# Mutations in a nanobody designed against a DUF771 domain-containing protein

Target, DUF771 domain-containing protein: MKSQILRYPRLDEVLTVEETIREHSGEFKKKELWKRLPEKVLYQKYCRIIDYLSDTQKTAIDGEGKIGWIWNPELVKKYLKKPELIIR

Starting nanobody (VHH): QVQLQESGGGLVQAGGSLRLSCAASGRTSNIILMGWFRQAPGKEREFVTAIAVVDGTTNYADSVKGRFTISRDNAKNTAYLQMNSLKPEDTAVYYCAGLVSDLRNPNIVSTYWGQGTQVTVSS

The binder's CDR loops meet a target strand around Ala60–Asp62 and neighbouring loops, while CDR and framework side chains cover a hydrophobic, helical surface formed by target Leu75, Val76, Tyr79, Leu80, Pro83, Ile86 and Ile87. Numbering is sequential along each chain and follows no antibody scheme.

All structures and binding outcomes here are computed, with no experimental measurement. Each variant is made from, and compared with, the best design so far, called the reference.

## 1. Ala52→Thr, Leu99→Asn

Binder Ala52 (CDR2) grazes target Val76 and Leu80, and Leu99 (CDR3) rests on target Tyr79. The prediction is that these mutations greatly weaken binding. No reliable pose emerges. A polar amide may suit the aromatic surface poorly, or threonine may crowd its neighbours.

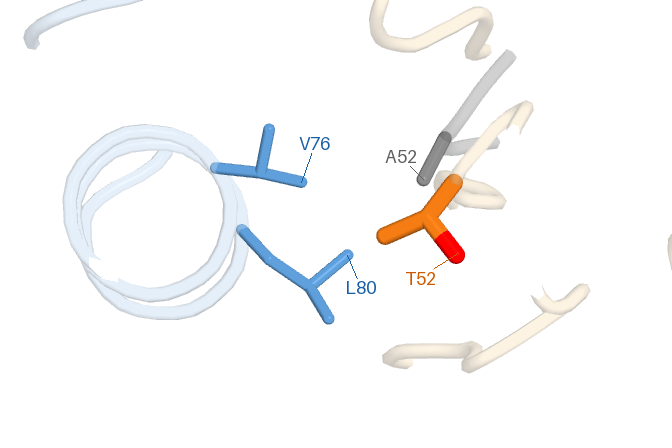
Ala52→Thr near target Val76 and Leu80, with the old side chain gray, the new one orange and target residues blue. The close-ups each come from a single predicted structure, whose polar contacts are dashed; some don't hold up in repeat predictions, and the text doesn't count them.

## 2. Arg27→Leu, Asn59→Tyr, Leu103→Trp

Binder Arg27 (CDR1) touches target Gly63, and Asn59 (CDR2) hydrogen-bonds to the target Leu80 backbone. Leu103 (CDR3) lies against target Ala60, Asp62 and Gly68, its backbone bonding to target Ser25. The expected effect on affinity is strongly detrimental. The complex cannot be modelled confidently; loss of the asparagine's bond and crowding by tryptophan are both possible causes.

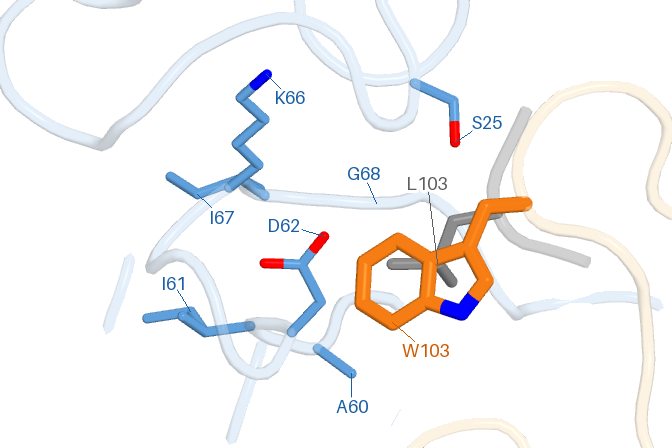
Leu103→Trp beside target Ser25, Ala60, Asp62 and Gly68.

## 3. Ser29→Phe, Val54→Leu, Leu99→Val

Binder Ser29 (CDR1) touches target Ala60 and hydrogen-bonds to the target Ile61 backbone. Val54 (CDR2) contacts target Gln57 and Trp71, and Leu99 contacts target Tyr79. No net change in predicted binding follows. Phe29 trades the hydrogen bond for packing on target Asp62, and Leu54 keeps the same partners. Val99 turns to target Ile86 while binder Leu33 picks up target Tyr79, which may compensate.

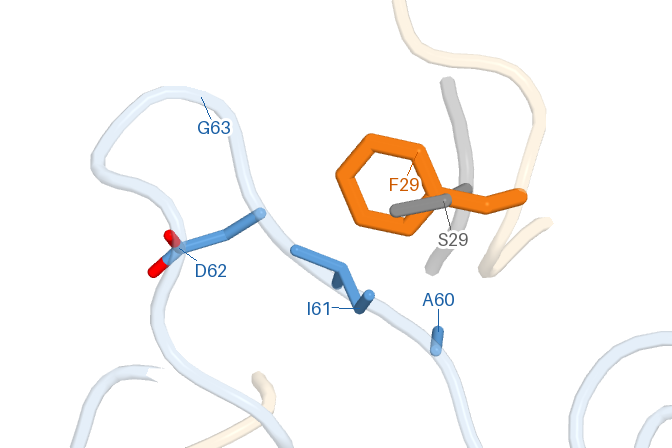
Ser29→Phe against target Ala60, Ile61 and Asp62.

## 4. Leu99→Val, Pro106→Glu

In CDR3, Leu99 sits on target Tyr79, and Pro106 skims target Ser25, Trp69, Asn72 and Leu75. By the model's reckoning, this variant binds about as well as the reference. Val99 again meets target Ile86, with binder Leu33 covering target Tyr79. Glu106 stays peripheral, so its charge probably matters little.

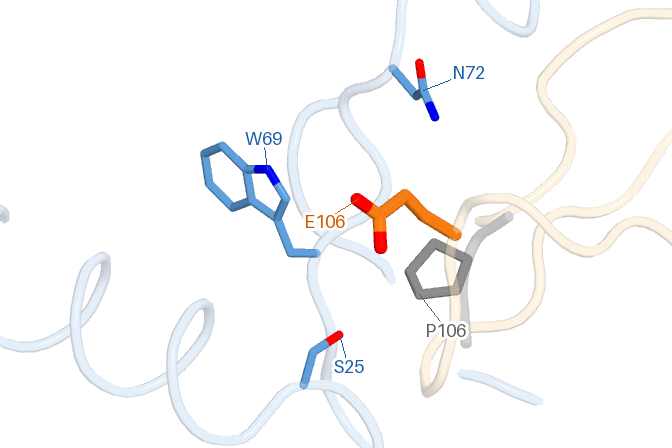
Pro106→Glu near target Ser25, Trp69 and Asn72.

## 5. Leu103→Phe, Val109→Ala

Binder Leu103 contacts target Ser25, Ala60, Asp62 and Gly68, and Val109 (CDR3) covers target Leu75 and Tyr79. These mutations leave predicted binding essentially as it is. Phe103 keeps its backbone bond and spreads onto target Gly26, Ile61, Ile67 and Ile70, while Ala109 nearly loses contact. Added and lost packing may cancel.

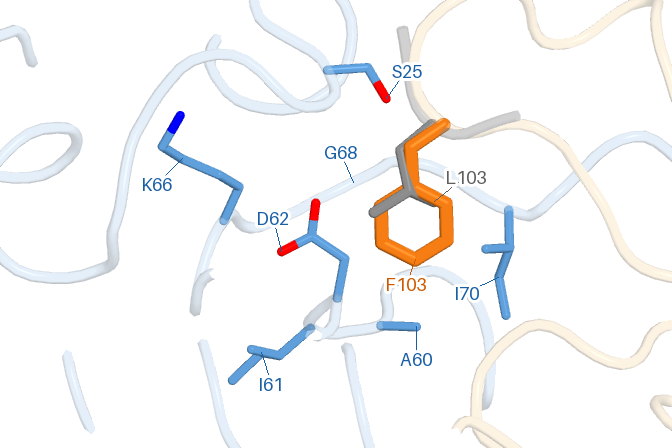
Leu103→Phe among target Ser25, Ala60, Ile61, Asp62, Gly68 and Ile70.

## 6. Ser29→Leu, Ile108→Gly

Binder Ser29 touches target Ala60 and bonds to the target Ile61 backbone, whereas Ile108 (CDR3) has no stable partner. The likely result is a gain in predicted affinity, and both mutations enter the reference. Leu29 pairs backbone to backbone with target Ile61. Binder Asn30 reaches target Asp62, and the binder Pro106 backbone bonds to target Asn72. Gly108 makes no steady contact, but its flexibility may help CDR3 settle; neither mutation can be credited alone.

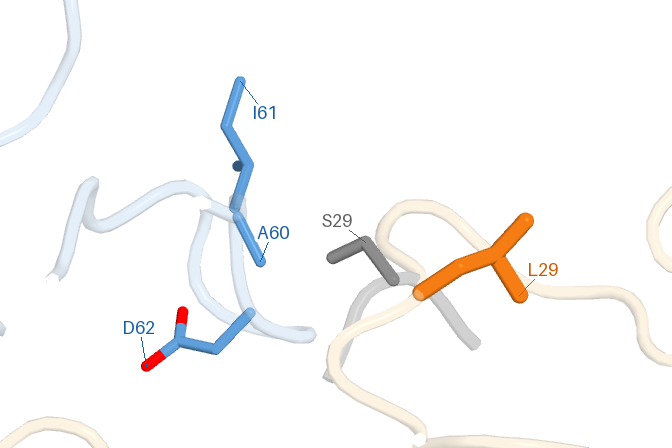
Ser29→Leu beside target Ala60, Ile61 and Asp62.

## 7. Val54→Arg, Leu103→Pro, Asn107→Asp

Binder Val54 contacts target Gln57 and Trp71. Leu103 bonds to target Ser25 and lies on target Gly26, Asp62 and Gly68, while Asn107 (CDR3) brushes target Asn72 and Leu75. The mutations are predicted to strengthen binding, and all three are carried forward.

The pose shifts. Arg54 hydrogen-bonds to the target Gln57 backbone and lies along target Ile70. Pro103 only grazes target Arg22, and Asp107 grazes target Leu75 and Tyr79. In CDR1, Arg27 forms a salt bridge with target Glu27, Asn30 bonds to target Ser25, and Leu29 packs against target Asp62. Binder Arg104 also pairs with target Glu27 in the new reference. Withdrawal of the leucine may let CDR1 move in, though the mutations' contributions are not separable.

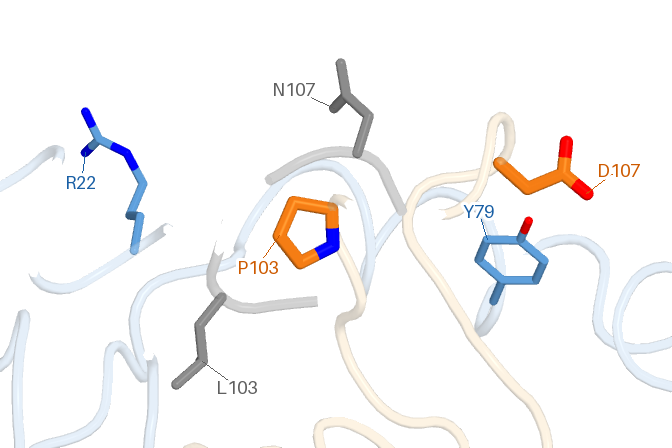
Leu103→Pro and Asn107→Asp near target Arg22 and Tyr79, with the old binder superimposed on the new pose.

## 8. Arg27→Gln, Ile32→Val, Gly108→Arg

Binder Arg27 pairs with target Glu27, Ile32 (CDR1) packs against target Asn72, Leu75 and Val76, and Gly108 skims target Leu75. The expected effect on affinity is severely detrimental. Gln27 and Arg108 find no steady partner, and Val32 retains only target Val76. Binder Arg104 also loses its salt bridge, and Leu29 leaves target Ile61. Lost charge pairing and thinner packing plausibly both contribute.

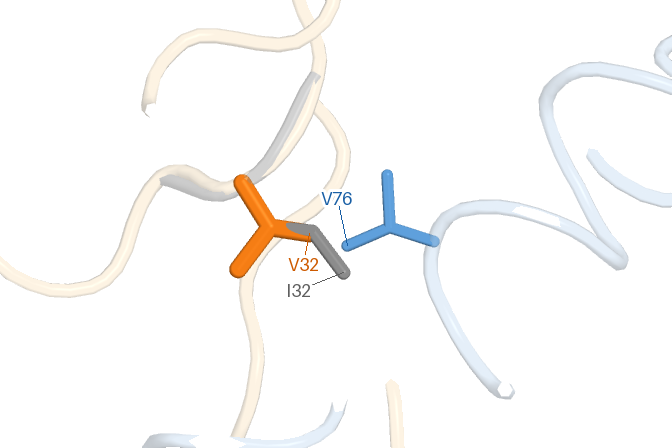
Ile32→Val beside target Val76, with the old binder superimposed on the new pose.

## 9. Ser101→Pro, Val109→Ala, Ser110→Lys

In CDR3, Ser101 brushes target Asn72 and Leu75, Val109 covers target Leu75 and Tyr79, and Ser110 has no lasting contact. Modelled binding shows no net change. Pro101 takes over target Leu75, perhaps making up for the smaller Ala109, which keeps target Tyr79 and adds a backbone bond to it. Lys110 stays free. Binder Asp107 gains a backbone bond to target Lys78, while Arg104 loses its salt bridge.

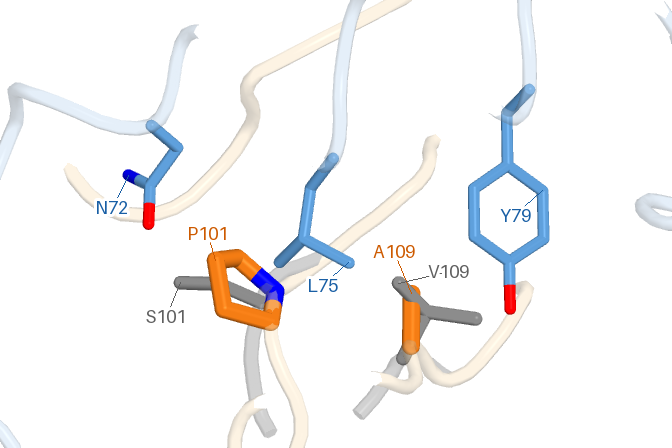
Val109→Ala and Ser101→Pro near target Asn72, Leu75 and Tyr79.

## 10. Val100→Thr, Val109→Ala, Ser110→Lys

Binder Val100 (CDR3) and Ser110 lack stable target contacts, while Val109 rests on target Leu75 and Tyr79. By the model's reckoning, this variant is a far weaker binder than the reference. Ala109 keeps both partners, and Thr100 and Lys110 gain none. Binder Arg104 loses its salt bridge, but variant 9 tolerates that, so the contacts do not explain the drop.

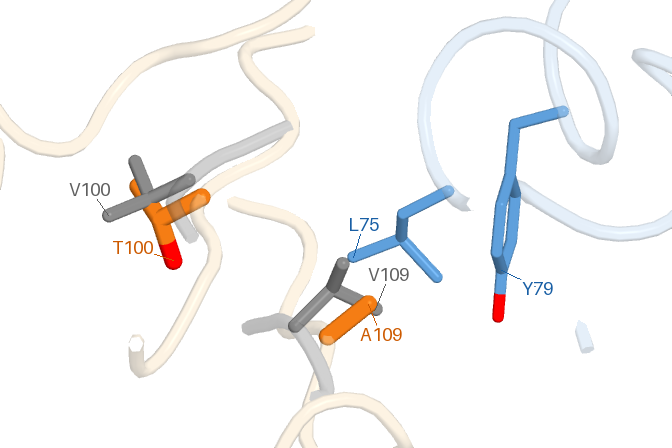
Val109→Ala and Val100→Thr, with target Leu75 and Tyr79.

## 11. Thr57→Ser, Ser101→Pro, Val109→Ala

Binder Thr57 (CDR2) packs against target Leu80, Ser101 skims target Asn72 and Leu75, and Val109 covers target Leu75 and Tyr79. The mutations leave predicted binding about where it was. Ser57, lacking the methyl group, nearly releases target Leu80. Pro101 covers target Leu75 and Ala109 keeps target Tyr79. New backbone bonds from binder Asp107 to target Lys78 and Tyr79 may offset the lost Arg104 salt bridge.

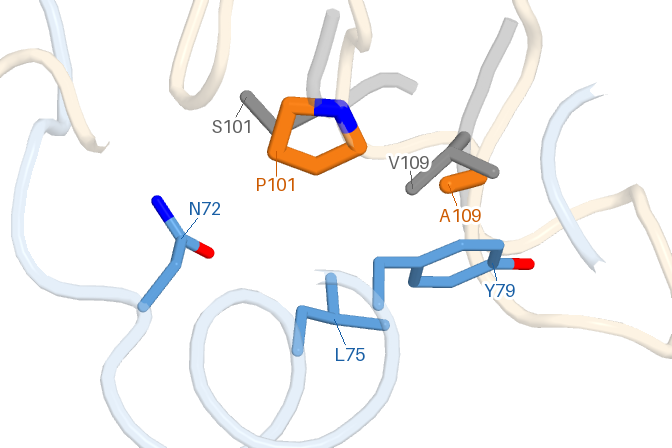
Val109→Ala and Ser101→Pro beside target Asn72, Leu75 and Tyr79.

## 12. Ser101→Pro, Val109→Ala

Binder Ser101 lies at the edge of target Asn72 and Leu75, and Val109 sits on target Leu75 and Tyr79. There is probably no real difference in computed affinity. The CDR3 contacts rearrange as in variant 11. Since the two differ only at binder position 57, that threonine's methyl group appears dispensable here.

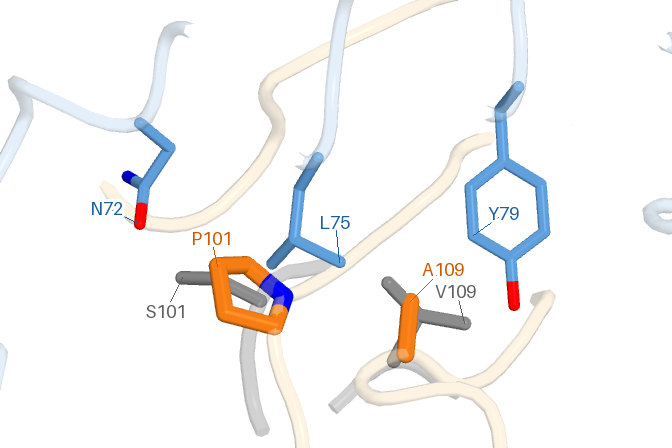
Val109→Ala and Ser101→Pro facing target Asn72, Leu75 and Tyr79.

## 13. Asn30→Gly, Arg54→Gln, Asp107→Asn

Binder Asn30 hydrogen-bonds to target Ser25, Arg54 engages the target Gln57 backbone and Ile70, and Asp107 grazes target Leu75 and Tyr79. The prediction is that binding weakens sharply. Gly30 loses contact, and Asn107 stays marginal. Gln54 moves to target Trp71, Val76 and the Asn72 backbone, and the binder Arg27 salt bridge breaks. Removing polar anchors from both CDR1 and CDR2 may unsettle the pose.

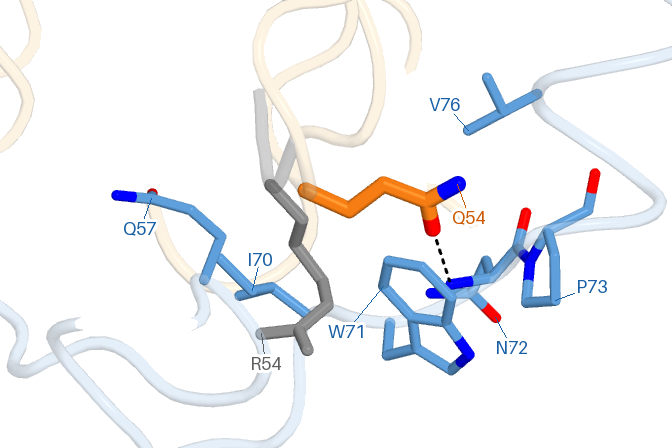
Arg54→Gln among target Gln57, Ile70, Trp71, Asn72 and Val76, with the old binder superimposed on the new pose.

## 14. Val100→Thr, Ser101→Pro, Val109→Ala

Binder Val100 has no steady partner, Ser101 brushes target Asn72 and Leu75, and Val109 contacts target Leu75 and Tyr79. No appreciable effect on affinity is expected. Pro101 packs against target Asn72 and Leu75, Ala109 keeps target Tyr79, and the binder Arg104 salt bridge is again lost. Thr100 remains free of the target and, by comparison with variant 12, seems harmless in this setting.

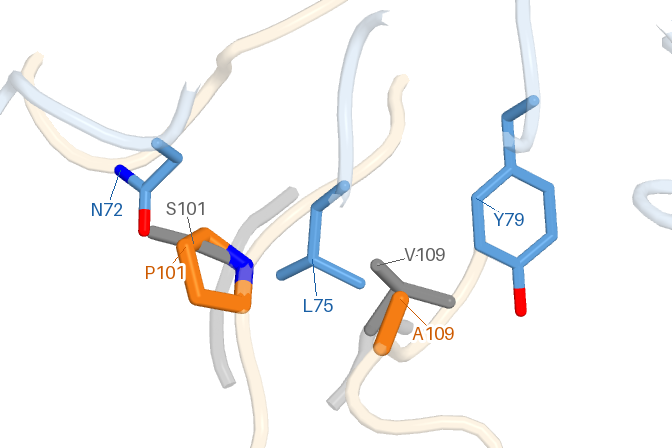
Val109→Ala and Ser101→Pro, with target Asn72, Leu75 and Tyr79.

## 15. Val100→Thr, Ser110→Lys

Neither binder Val100 nor Ser110 touches the target consistently. A large impairment of predicted binding follows. The new side chains also make no steady contact, yet binder Arg27 loses its salt bridge, suggesting an indirect effect through loop shape. Both mutations are also present in variant 10. Each is tolerated separately alongside Pro101 and Ala109, so either their combination is unfavourable or the proline compensates.

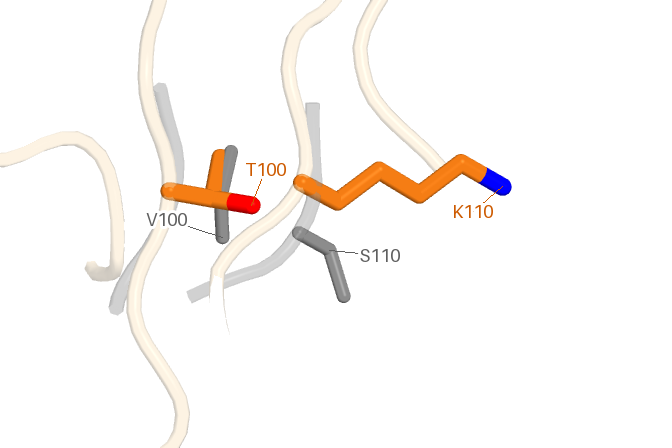
Val100→Thr and Ser110→Lys, with no target residue close enough to be drawn.

## 16. Ile32→Tyr, Arg54→Thr

Binder Ile32 packs against target Asn72, Leu75 and Val76, while Arg54 bonds to the target Gln57 backbone and rests on target Ile70. By the model's reckoning, this variant binds much more weakly than the reference. Tyr32 adds target Ile70 to its partners, Thr54 bonds to that residue's backbone instead, and binder Arg104 loses its salt bridge. Threonine is probably too short to replace arginine, and the ring may fit poorly despite its wider contact.

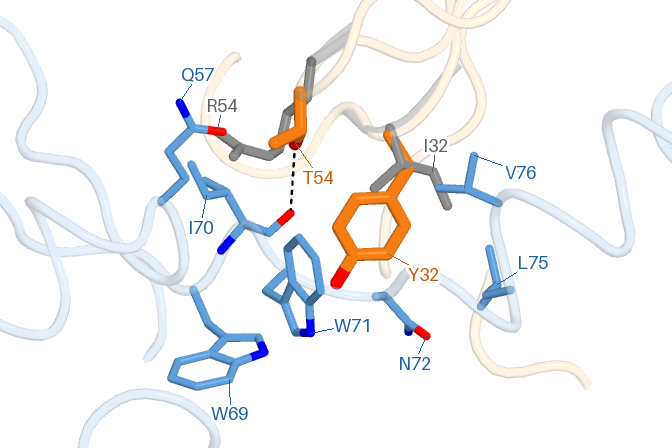
Ile32→Tyr and Arg54→Thr among target Gln57, Ile70, Asn72, Leu75 and Val76.

## 17. Leu29→Asn, Ala52→Ser

Binder Leu29 lies along target Ala60, Ile61 and Asp62, and Ala52 skims target Val76 and Leu80. These mutations are predicted to weaken binding greatly. Asn29 leaves target Ile61 for Gly68 and the Lys66 backbone, while Ser52 only grazes target Val76. Both salt bridges to target Glu27 disappear, and binder Arg27 ends up near the like charge of target Lys66. Asparagine's new bond may draw CDR1 out of position, although Ser52 could contribute.

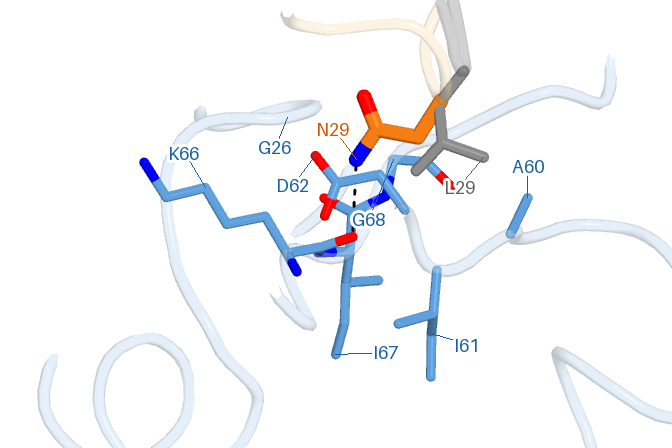
Leu29→Asn beside target Ala60, Ile61, Asp62, Lys66 and Gly68.

## The resulting design and what the target favors

The best design is variant 7, carrying Ser29→Leu, Val54→Arg, Leu103→Pro, Asn107→Asp and Ile108→Gly. It is predicted to bind better than the starting nanobody, with moderate confidence in the modelled interface.

Final sequence: QVQLQESGGGLVQAGGSLRLSCAASGRTLNIILMGWFRQAPGKEREFVTAIAVRDGTTNYADSVKGRFTISRDNAKNTAYLQMNSLKPEDTAVYYCAGLVSDPRNPDGVSTYWGQGTQVTVSS

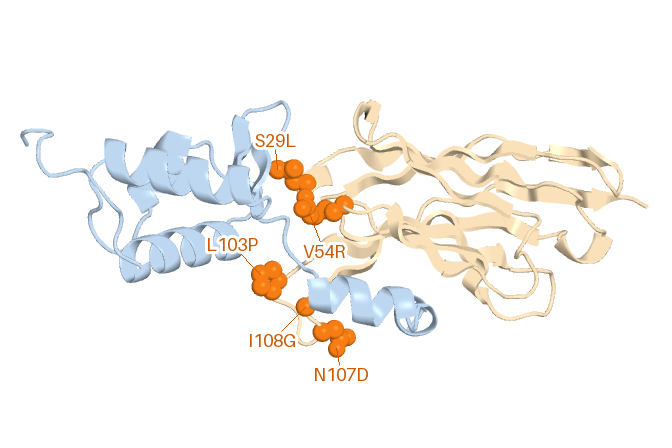
The whole final complex, with the target pale blue, the binder pale orange and side chains that differ from the start as orange spheres.

The predictions favor hydrophobic cover over the target's helical surface. Binder Ile32, Leu33, Leu99 and Val109 cover target Leu75 to Leu80, while framework Phe37, Phe47 and Trp113, never varied here, meet target Pro83, Ile86 and Ile87. Valine at binder position 99 and alanine at 109 can be accommodated.

Beside this surface, the predictions favor binder Leu29 along the target strand, Arg27 paired with target Glu27, and hydrogen bonds from Asn30 to target Ser25 and from Arg54 and Asn59 to the target Gln57 and Leu80 backbones. Every variant that breaks the Arg27 salt bridge fares much worse, whereas the Arg104 bridge can be traded for other contacts.

Changes to avoid, with the caveat that each was tried only in combination, are asparagine at binder position 29 or 99, a hydroxyl side chain at 52, resizing Ile32, shortening Arg54, and pairing Thr100 with Lys110. Wider contact alone does not ensure higher predicted affinity, and residues away from the target can still matter.